Researcher: The target is the flagellar protein FliJ from Thermodesulfovibrio, possibly just one domain of it.

Its sequence: MNTKALNMILKLRQWEEELEKQKFISILSEKKKIETYINEIEKRFNQLSLSSNSLLSDELAFVYSEIQYLIEEIIKTNEILKKIDSEVELQREIYEEAFKEKKKIERLYDKIISTIKAYREILEEKMISDIFISRLRSD

The starting 81-residue minibinder: MDAEEKLSGIKQNLEKLREIRRALKRLAREKGKNPEERRELESLKRLYRQSIKVRVKIFRRNFGETEPEKVKEAEEILKEA

Here is the predicted structure of the unmutated complex.
């Protein structure tokens, strides 16, 4: 495989790895937004509990409606979080595989480049030596 | 919100539930008085029990590995509820 073809494969693997990394970052950001929303719901629970120290019948209707809404919302949001957690684990595996594939090609590319560089250095040393010897013989 | 704030909120819900239970005991001694208030308090009691159950379940999920002592406190709250 020539170095031009290998470099093109490396660029493809680098692009694929970056794509999967960005997908992983995106789903983590979505998870954080959902966690923030759950915290907001819990803050509303706390505010409701602190502000209602006595139970009057007209206040009961408001408190009942609000608590029922918050319970339904936190259950629904928590189920969404469970699904997102599963998606995070799946995307982590996909990203890790893309990272491993990139690293395989990087190591191969580095090895081939190092071999070519070492061979060029040998040739250059020989060429310099031949020029030096040639100059000595012409004198 | 950190684990201490969330646990404090669950404790506040338990205190409200205790309040509701005391009010229901008082109404039971007043036999036949304020039947509408009794029904409303029974409904609210169920909601606070459900709220505590849900919040403890979420707390255990989020802090089970990092805050085992606080999770133990939350489980004790759920047992009372």
């Amino acid at each position: 495989m020539n170095t031009k073809a290998l470099n093109m494969i490396l660029k493809l693997r680098q692009w694929e790895e970056e794509l999967e990394k960005q997908k992983f970052i995106s789903i983590l950001s979505e998870k954080k937004k959902i966690e923030t929303y759950i915290n907001e719901i819990e803050k509303r629970f706390n505010q409701l509990s602190l502000s209602s120290n006595s139970l009057l019948s007209d206040e009961l209707a408001f408190v009942y409606s609000e608590i029922q809404y918050l319970i339904e919302e936190i259950i629904k949001t928590n189920e969404i979080l469970k699904k997102i957690d599963s998606e995070v684990e799946l995307q982590r595996e996909i990203y890790e595989e893309a990272f491993k594939e990139k690293k395989k090609i990087e190591r191969l590319y580095d090895k081939i480049i190092s071999t070519i560089k070492a061979y060029r250095e040998i040739l250059e040393e020989k060429m310099i030596s031949d020029i030096f010897i040639s100059r000595l013989r012409s004198d | 919100m950190d684990a201490e704030e969330k646990l404090s909120g669950i404790k506040q819900n338990l205190e409200k539930l205790r309040e509701i239970r005391r009010a229901l005991k008082r109404l039971a001694r007043e036999k036949g008085k304020n039947p509408e208030e009794r029904r409303e308090l029974e409904s609210l009691k169920r909601l606070y029990r459900q709220s505590i159950k849900v919040r403890v379940k979420i707390f255990r999920r989020n802090f089970g590995e990092t805050e085992p002592e606080k999770v133990k406190e939350a489980e004790e709250i759920l047992k009372e509820a």

Where does it sit?

Modeller: Along two target helices and their connecting loop, a surface mixing hydrophobic and polar side chains. All structures and binding effects here are computed, and none has been checked by experiment.

Researcher: Each step is compared with the incumbent, the best design so far. Which better describes the R61F variant: a stronger binder or a weaker one?

Modeller: A much weaker one, by prediction. Binder Arg61 hydrogen-bonds to target Asn78 and forms a salt bridge with Asp85. Phenylalanine can do neither, which may be why no reliable pose emerges.

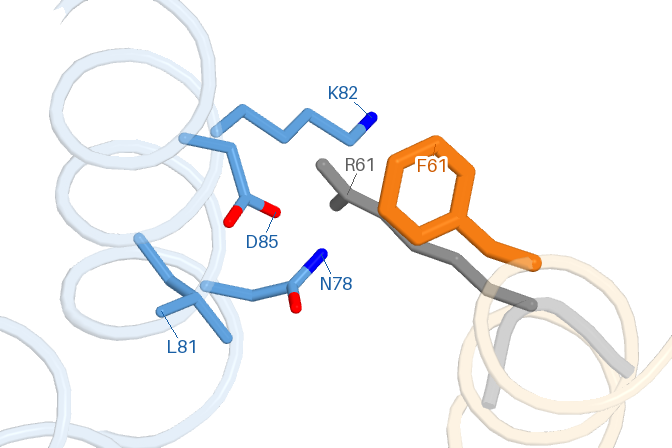
R61F near target Asn78 and Asp85, with the old side chain gray, the new one orange and target residues blue. Throughout, dashed lines are the polar contacts of just the one model drawn; the discussion ignores those that don't recur across predictions.

Researcher: Would Q12Y hurt how the binder sticks?

Modeller: Yes, it's predicted to hurt badly. Gln12, in the binder's first helix, rests against target Leu50. With tyrosine the placement becomes uncertain, perhaps because the ring is too bulky.

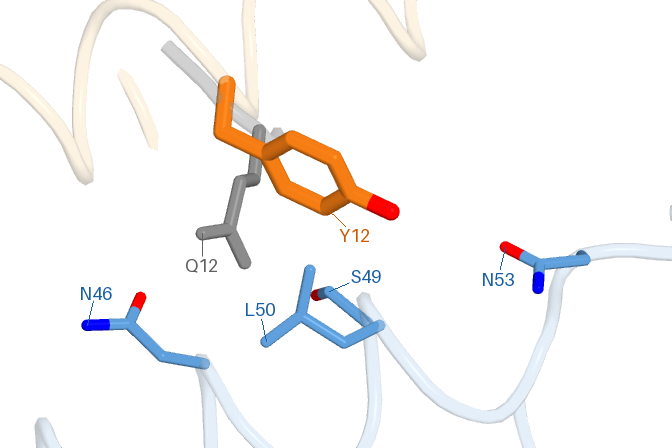
Q12Y near target Ser49 and Leu50.

Researcher: Is binding worse or better with M1A?

Modeller: Neither; it's computed to be about the same. The binder's terminal Met1 touches target Glu42 and Lys43. Alanine loses those contacts while binder Arg55 gains one with Glu42, so methionine seems dispensable.

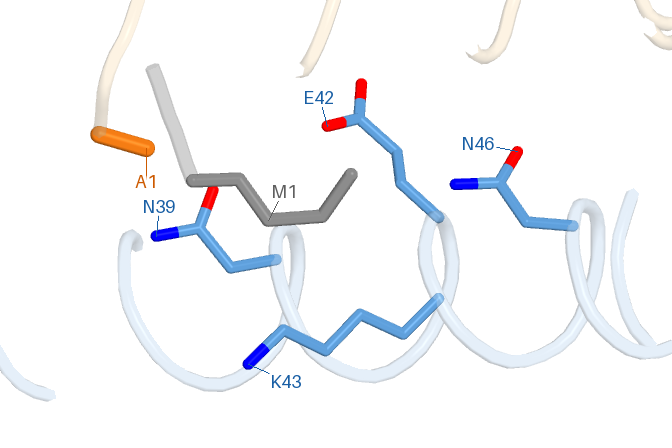
M1A near target Glu42 and Lys43.

Researcher: Would E40Q strengthen the grip?

Modeller: No, predicted binding stays roughly where it was. Either side chain, on the binder's second helix, leans on target Leu60, so the charge appears unimportant.

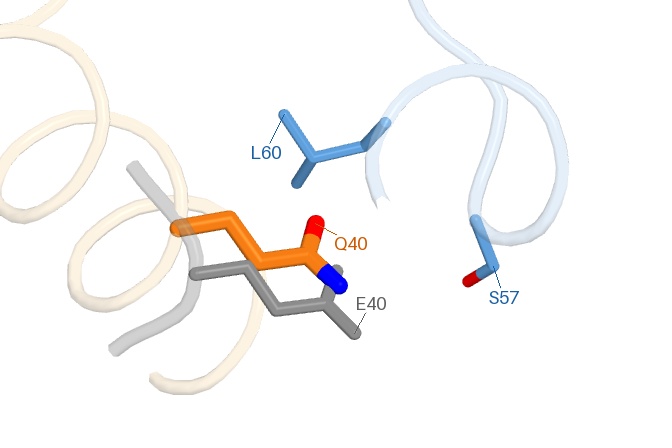
E40Q near target Ser57 and Leu60.

Researcher: Is the variant with R55K and R61F stronger or weaker?

Modeller: Far weaker in the prediction, with no dependable pose. Binder Arg55 normally lies against target Phe45 and hydrogen-bonds to Asn46. Since R61F is very damaging alone, lysine's share is unclear.

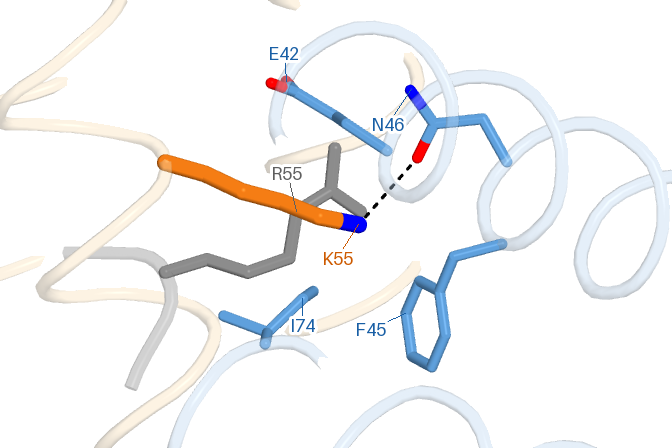
R55K near target Glu42, Phe45 and Asn46.

Researcher: Would V54I hurt?

Modeller: No, it should help, according to the model. Binder Val54 touches target Ile75, and isoleucine also reaches Ile74, probably filling that hydrophobic patch better. Although binder Lys57 now sits near the like-charged target Lys82, this becomes the incumbent.

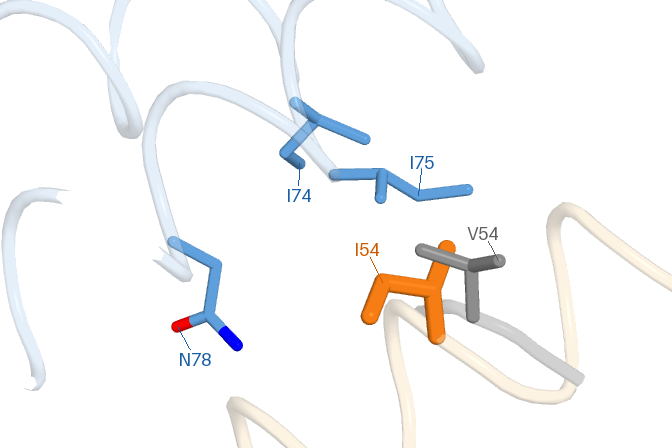
V54I near target Ile74, Ile75 and Asn78.

Researcher: Is binding worse or better with R55K and R61I?

Modeller: Much worse, as modelled, and the binder finds no settled position. In the incumbent, Arg55 also forms a salt bridge with target Glu42, while Arg61 bonds to Asn78. Lysine keeps the charge but offers fewer hydrogen bonds, and isoleucine's side chain offers none. Either could matter.

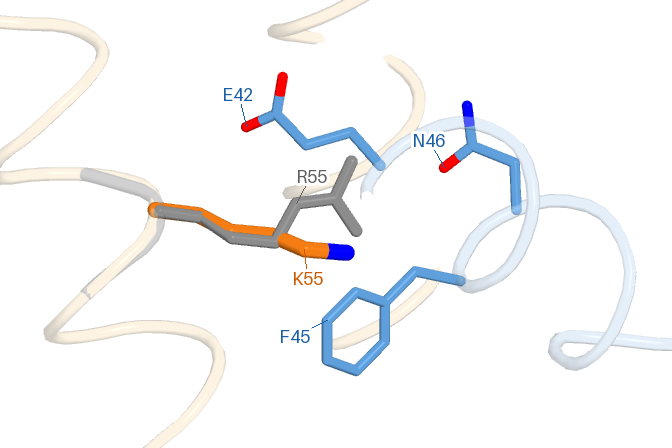
R55K laid onto the earlier pose, near target Glu42, Phe45 and Asn46.

Researcher: Would E40Y, L41Y and I58V together tighten the grip?

Modeller: No, they're predicted to weaken it, and the binder docks differently. Its residue 40 moves from target Leu60 to Ile74 and Asn78, where binder Ile58 used to sit. Val58 only grazes Leu60, and Tyr41 loses leucine's faint contact with target Leu55. No single mutation can be blamed.

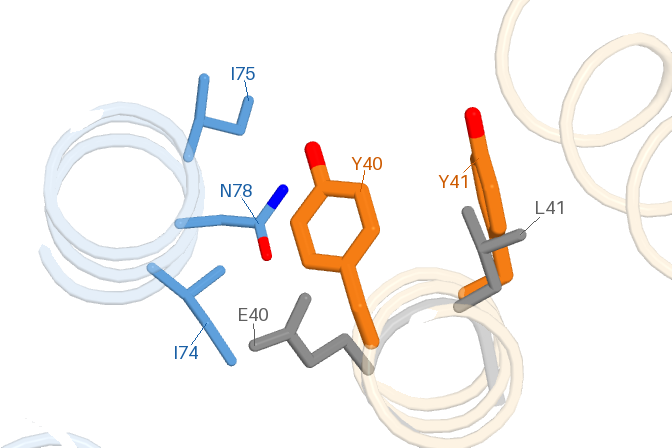
E40Y and L41Y near target Ile74, Ile75 and Asn78, with the old binder laid onto the new pose.

Researcher: Does R55Q make a stronger binder or a weaker one?

Modeller: A far weaker one, computationally, with no trustworthy pose. Glutamine is shorter and neutral, so it cannot reproduce the salt bridge to target Glu42, a likely cause.

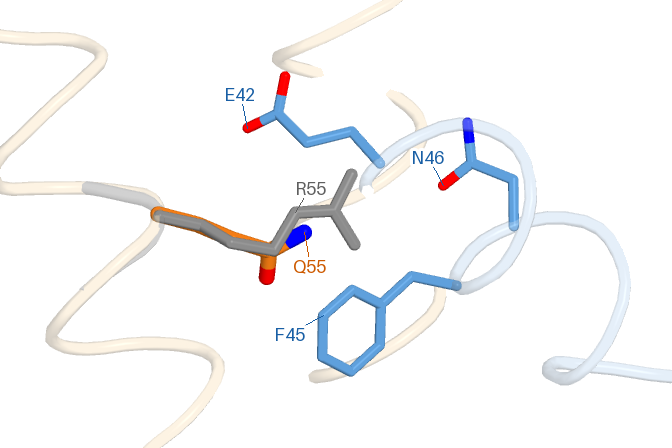
R55Q laid onto the earlier pose, near target Glu42, Phe45 and Asn46.

Researcher: Would K16M, L44F and S51D hurt?

Modeller: Yes, severely; the prediction yields no convincing complex. In the incumbent, Lys16 brushes target Ser49 and Ser52, Leu44 meets Tyr64, and Ser51 sits against Phe45 and Ile71. Burying aspartate's charge there could be costly, but that mutation isn't isolated.

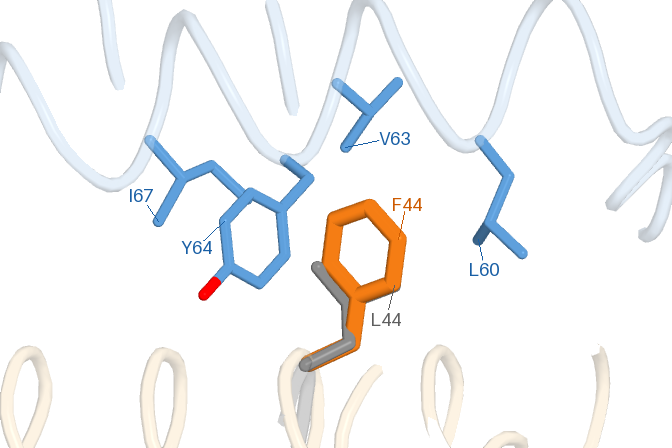
L44F laid onto the earlier pose, near target Val63, Tyr64 and Ile67.

Researcher: Worse or better with M1H, S43L and Q50L?

Modeller: Predicted binding is far worse. The original binder residues touch target Lys43, Tyr64 and Ile71, respectively. Leucine might seem suited to the latter two, yet no clear pose forms, and the contacts don't explain why.

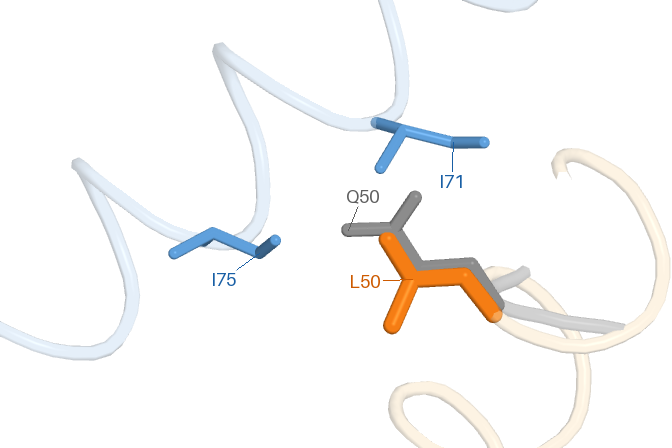
Q50L laid onto the earlier pose, near target Ile71 and Ile75.

Researcher: Would L44W with S51A strengthen binding?

Modeller: Yes, the model says so, and both carry forward. Where leucine met only target Tyr64, binder Trp44 spans Val63, Tyr64 and Ile67. Ala51 keeps serine's contacts with target Phe45 and Ile71, without a hydroxyl to bury. Binder Asn13 also reaches Phe45, while Tyr48 leaves target Ile67 and Ile58 leaves Ile74. A better hydrophobic fit is plausible, with credit going to the pair.

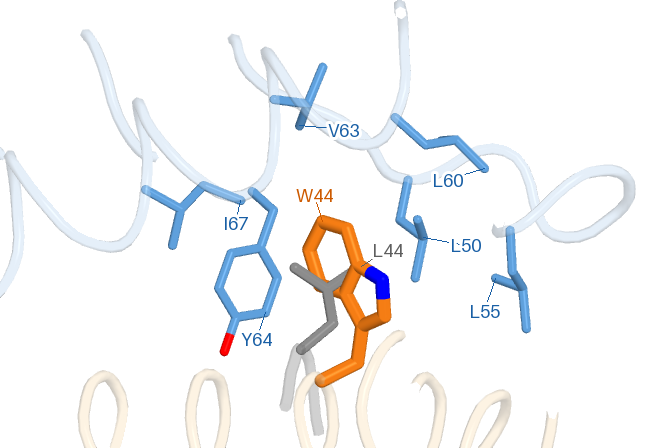
L44W near target Val63, Tyr64 and Ile67.

Researcher: Which describes the I58R variant, stronger or weaker?

Modeller: Weaker, by prediction. Arginine keeps isoleucine's contact with target Asn78, reaches Ile38 and forms a salt bridge with Glu42. Binder Leu41 and Tyr48 gain contacts too, so the contacts don't account for the decline.

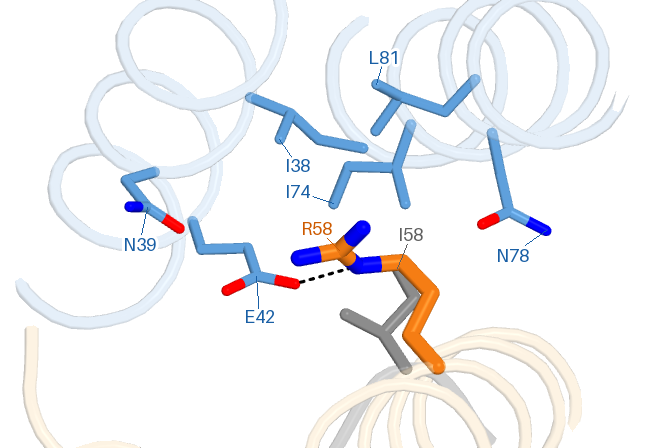
I58R near target Ile38, Glu42 and Asn78.

Researcher: Would K16Y hurt?

Modeller: No, it likely has no real effect on modelled binding. Lysine only skims target Ser49, whereas tyrosine rests on it and hydrogen-bonds to its backbone. Binder Tyr48 gains target Phe45, but Trp44 loses Val63, possibly offsetting the gains. The incumbent stays.

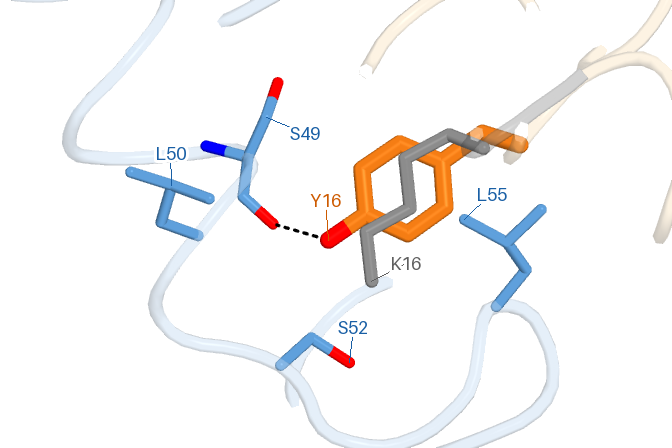
K16Y near target Ser49, Ser52 and Leu55.

Researcher: On this incumbent, is binding worse or better with R55Q?

Modeller: Far worse again in the model, with the placement unresolved. Binder Arg55 links target Glu42 and Asn46 here, and Trp44 and Ala51 apparently cannot compensate for its loss.

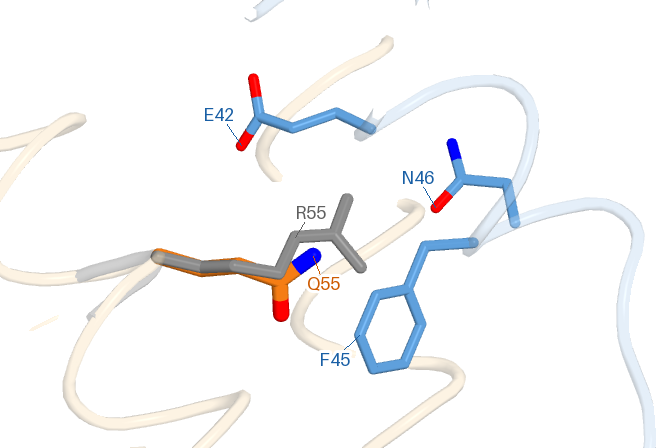
R55Q laid onto the earlier pose, near target Glu42, Phe45 and Asn46.

Researcher: Would K16Y, I58R and N62R strengthen the grip?

Modeller: No, the computed grip weakens. Binder Tyr16 bonds to the backbone of target Ser49 and Ser52 and touches Leu55, while Arg58 again pairs with Glu42. Binder residue 62 makes no lasting contact before or after. Binder Ser43 loses target Tyr64 and Trp44 loses Val63, but the cause remains uncertain.

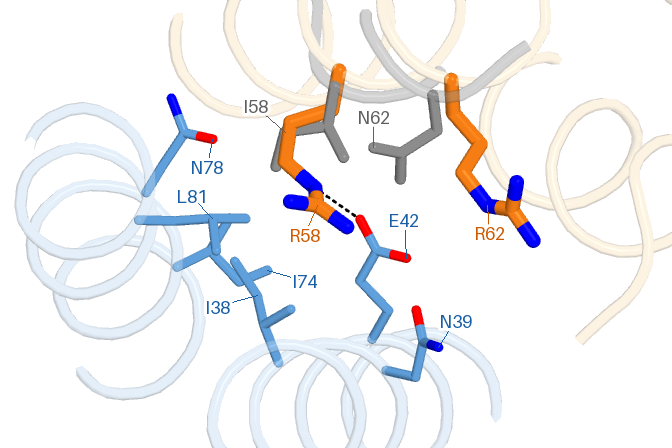
I58R and N62R near target Ile38, Glu42 and Asn78.

Researcher: Stronger or weaker with E37L, W44V and L47Q?

Modeller: Much weaker, as predicted, and without a credible pose. Binder Glu37 has no stable target contact, but Trp44 and Leu47 together cover target Val63, Tyr64, Ile67, Gln68 and Ile71. Shrinking one and making the other polar probably undermines that largely hydrophobic contact.

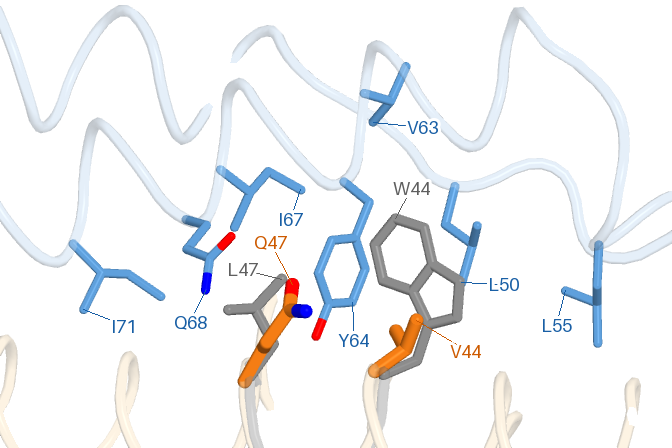
W44V and L47Q laid onto the earlier pose, near target Tyr64, Ile67 and Ile71.

Researcher: Would K16Y, K31E and I58R hurt?

Modeller: No, they're predicted to help, and this becomes the incumbent. The pose shifts. Binder Tyr16 bonds to the backbone of target Ser49 and Ser52 and nestles against Ser54, Leu55 and Leu60. Arg58 leaves target Asn78, forms salt bridges with Glu35 and Glu42, touches Ile38 and bonds to Asn39. Binder Gln12 gains a bond to the target loop, and Met1 and Glu5 reach Asn46, though some contacts with Val63 and Tyr64 disappear.

Neither K16Y nor I58R helps alone, and the set differs from the earlier trio only in having K31E instead of N62R. Binder residue 31, in a loop, makes no steady target contact, so any influence is presumably indirect.

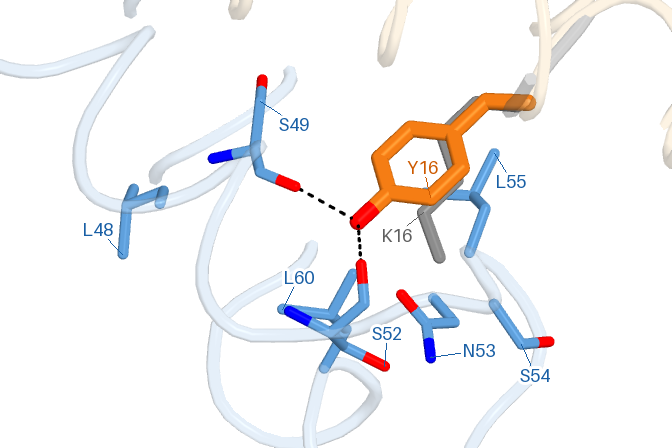
K16Y near target Ser49, Ser52, Leu55 and Leu60, with the old binder laid onto the new pose.

Researcher: Is binding worse or better with Y16N and R55Q?

Modeller: Far worse, by prediction. Binder Asn16 bonds to target Ser49 but loses the ring's broad contact with the loop. Gln55 still touches target Phe45 and hydrogen-bonds to Glu42 and Asn46, but the salt bridge is gone. That fits the earlier R55Q results, though Y16N may contribute.

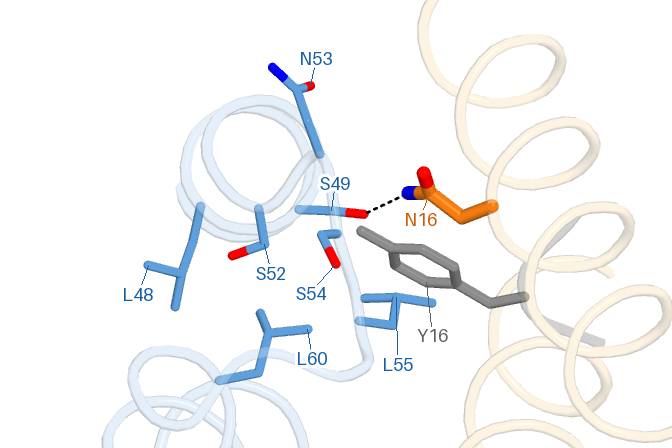
Y16N near target Ser49, Ser52 and Leu55.

Researcher: Which design is best overall?

Modeller: The one carrying K16Y, K31E, L44W, S51A, V54I and I58R. It is predicted to bind far better than the start, with a confidently modelled interface.

Its sequence: MDAEEKLSGIKQNLEYLREIRRALKRLAREEGKNPEERRELESWKRLYRQAIKIRVKRFRRNFGETEPEKVKEAEEILKEA

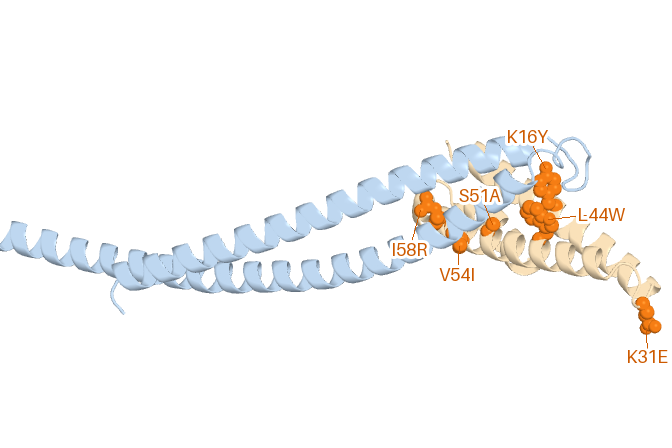
The final complex, with the target pale blue, the binder pale orange and side chains that differ from the start as orange spheres.

Researcher: What does this target want from a binder?

Modeller: The predictions favor arginine at binder position 55, meeting target Glu42, Phe45 and Asn46. Beside it they favor a hydrophobic face: Trp44 against target Tyr64 and Ile67, Leu47 and a small Ala51 against Ile71, and Ile54 against Ile74 and Ile75. Binder Tyr16 at the target loop and Arg58 at the acidic Glu35 and Glu42 are favored only in combination, with Glu31 and the shifted pose.

They argue against glutamine at binder position 55, tyrosine at 12 and, at least in the starting pose, phenylalanine at 61. Less certainly, since these come from combined mutations, avoid a charge at 51, a small residue at 44 and a polar one at 47.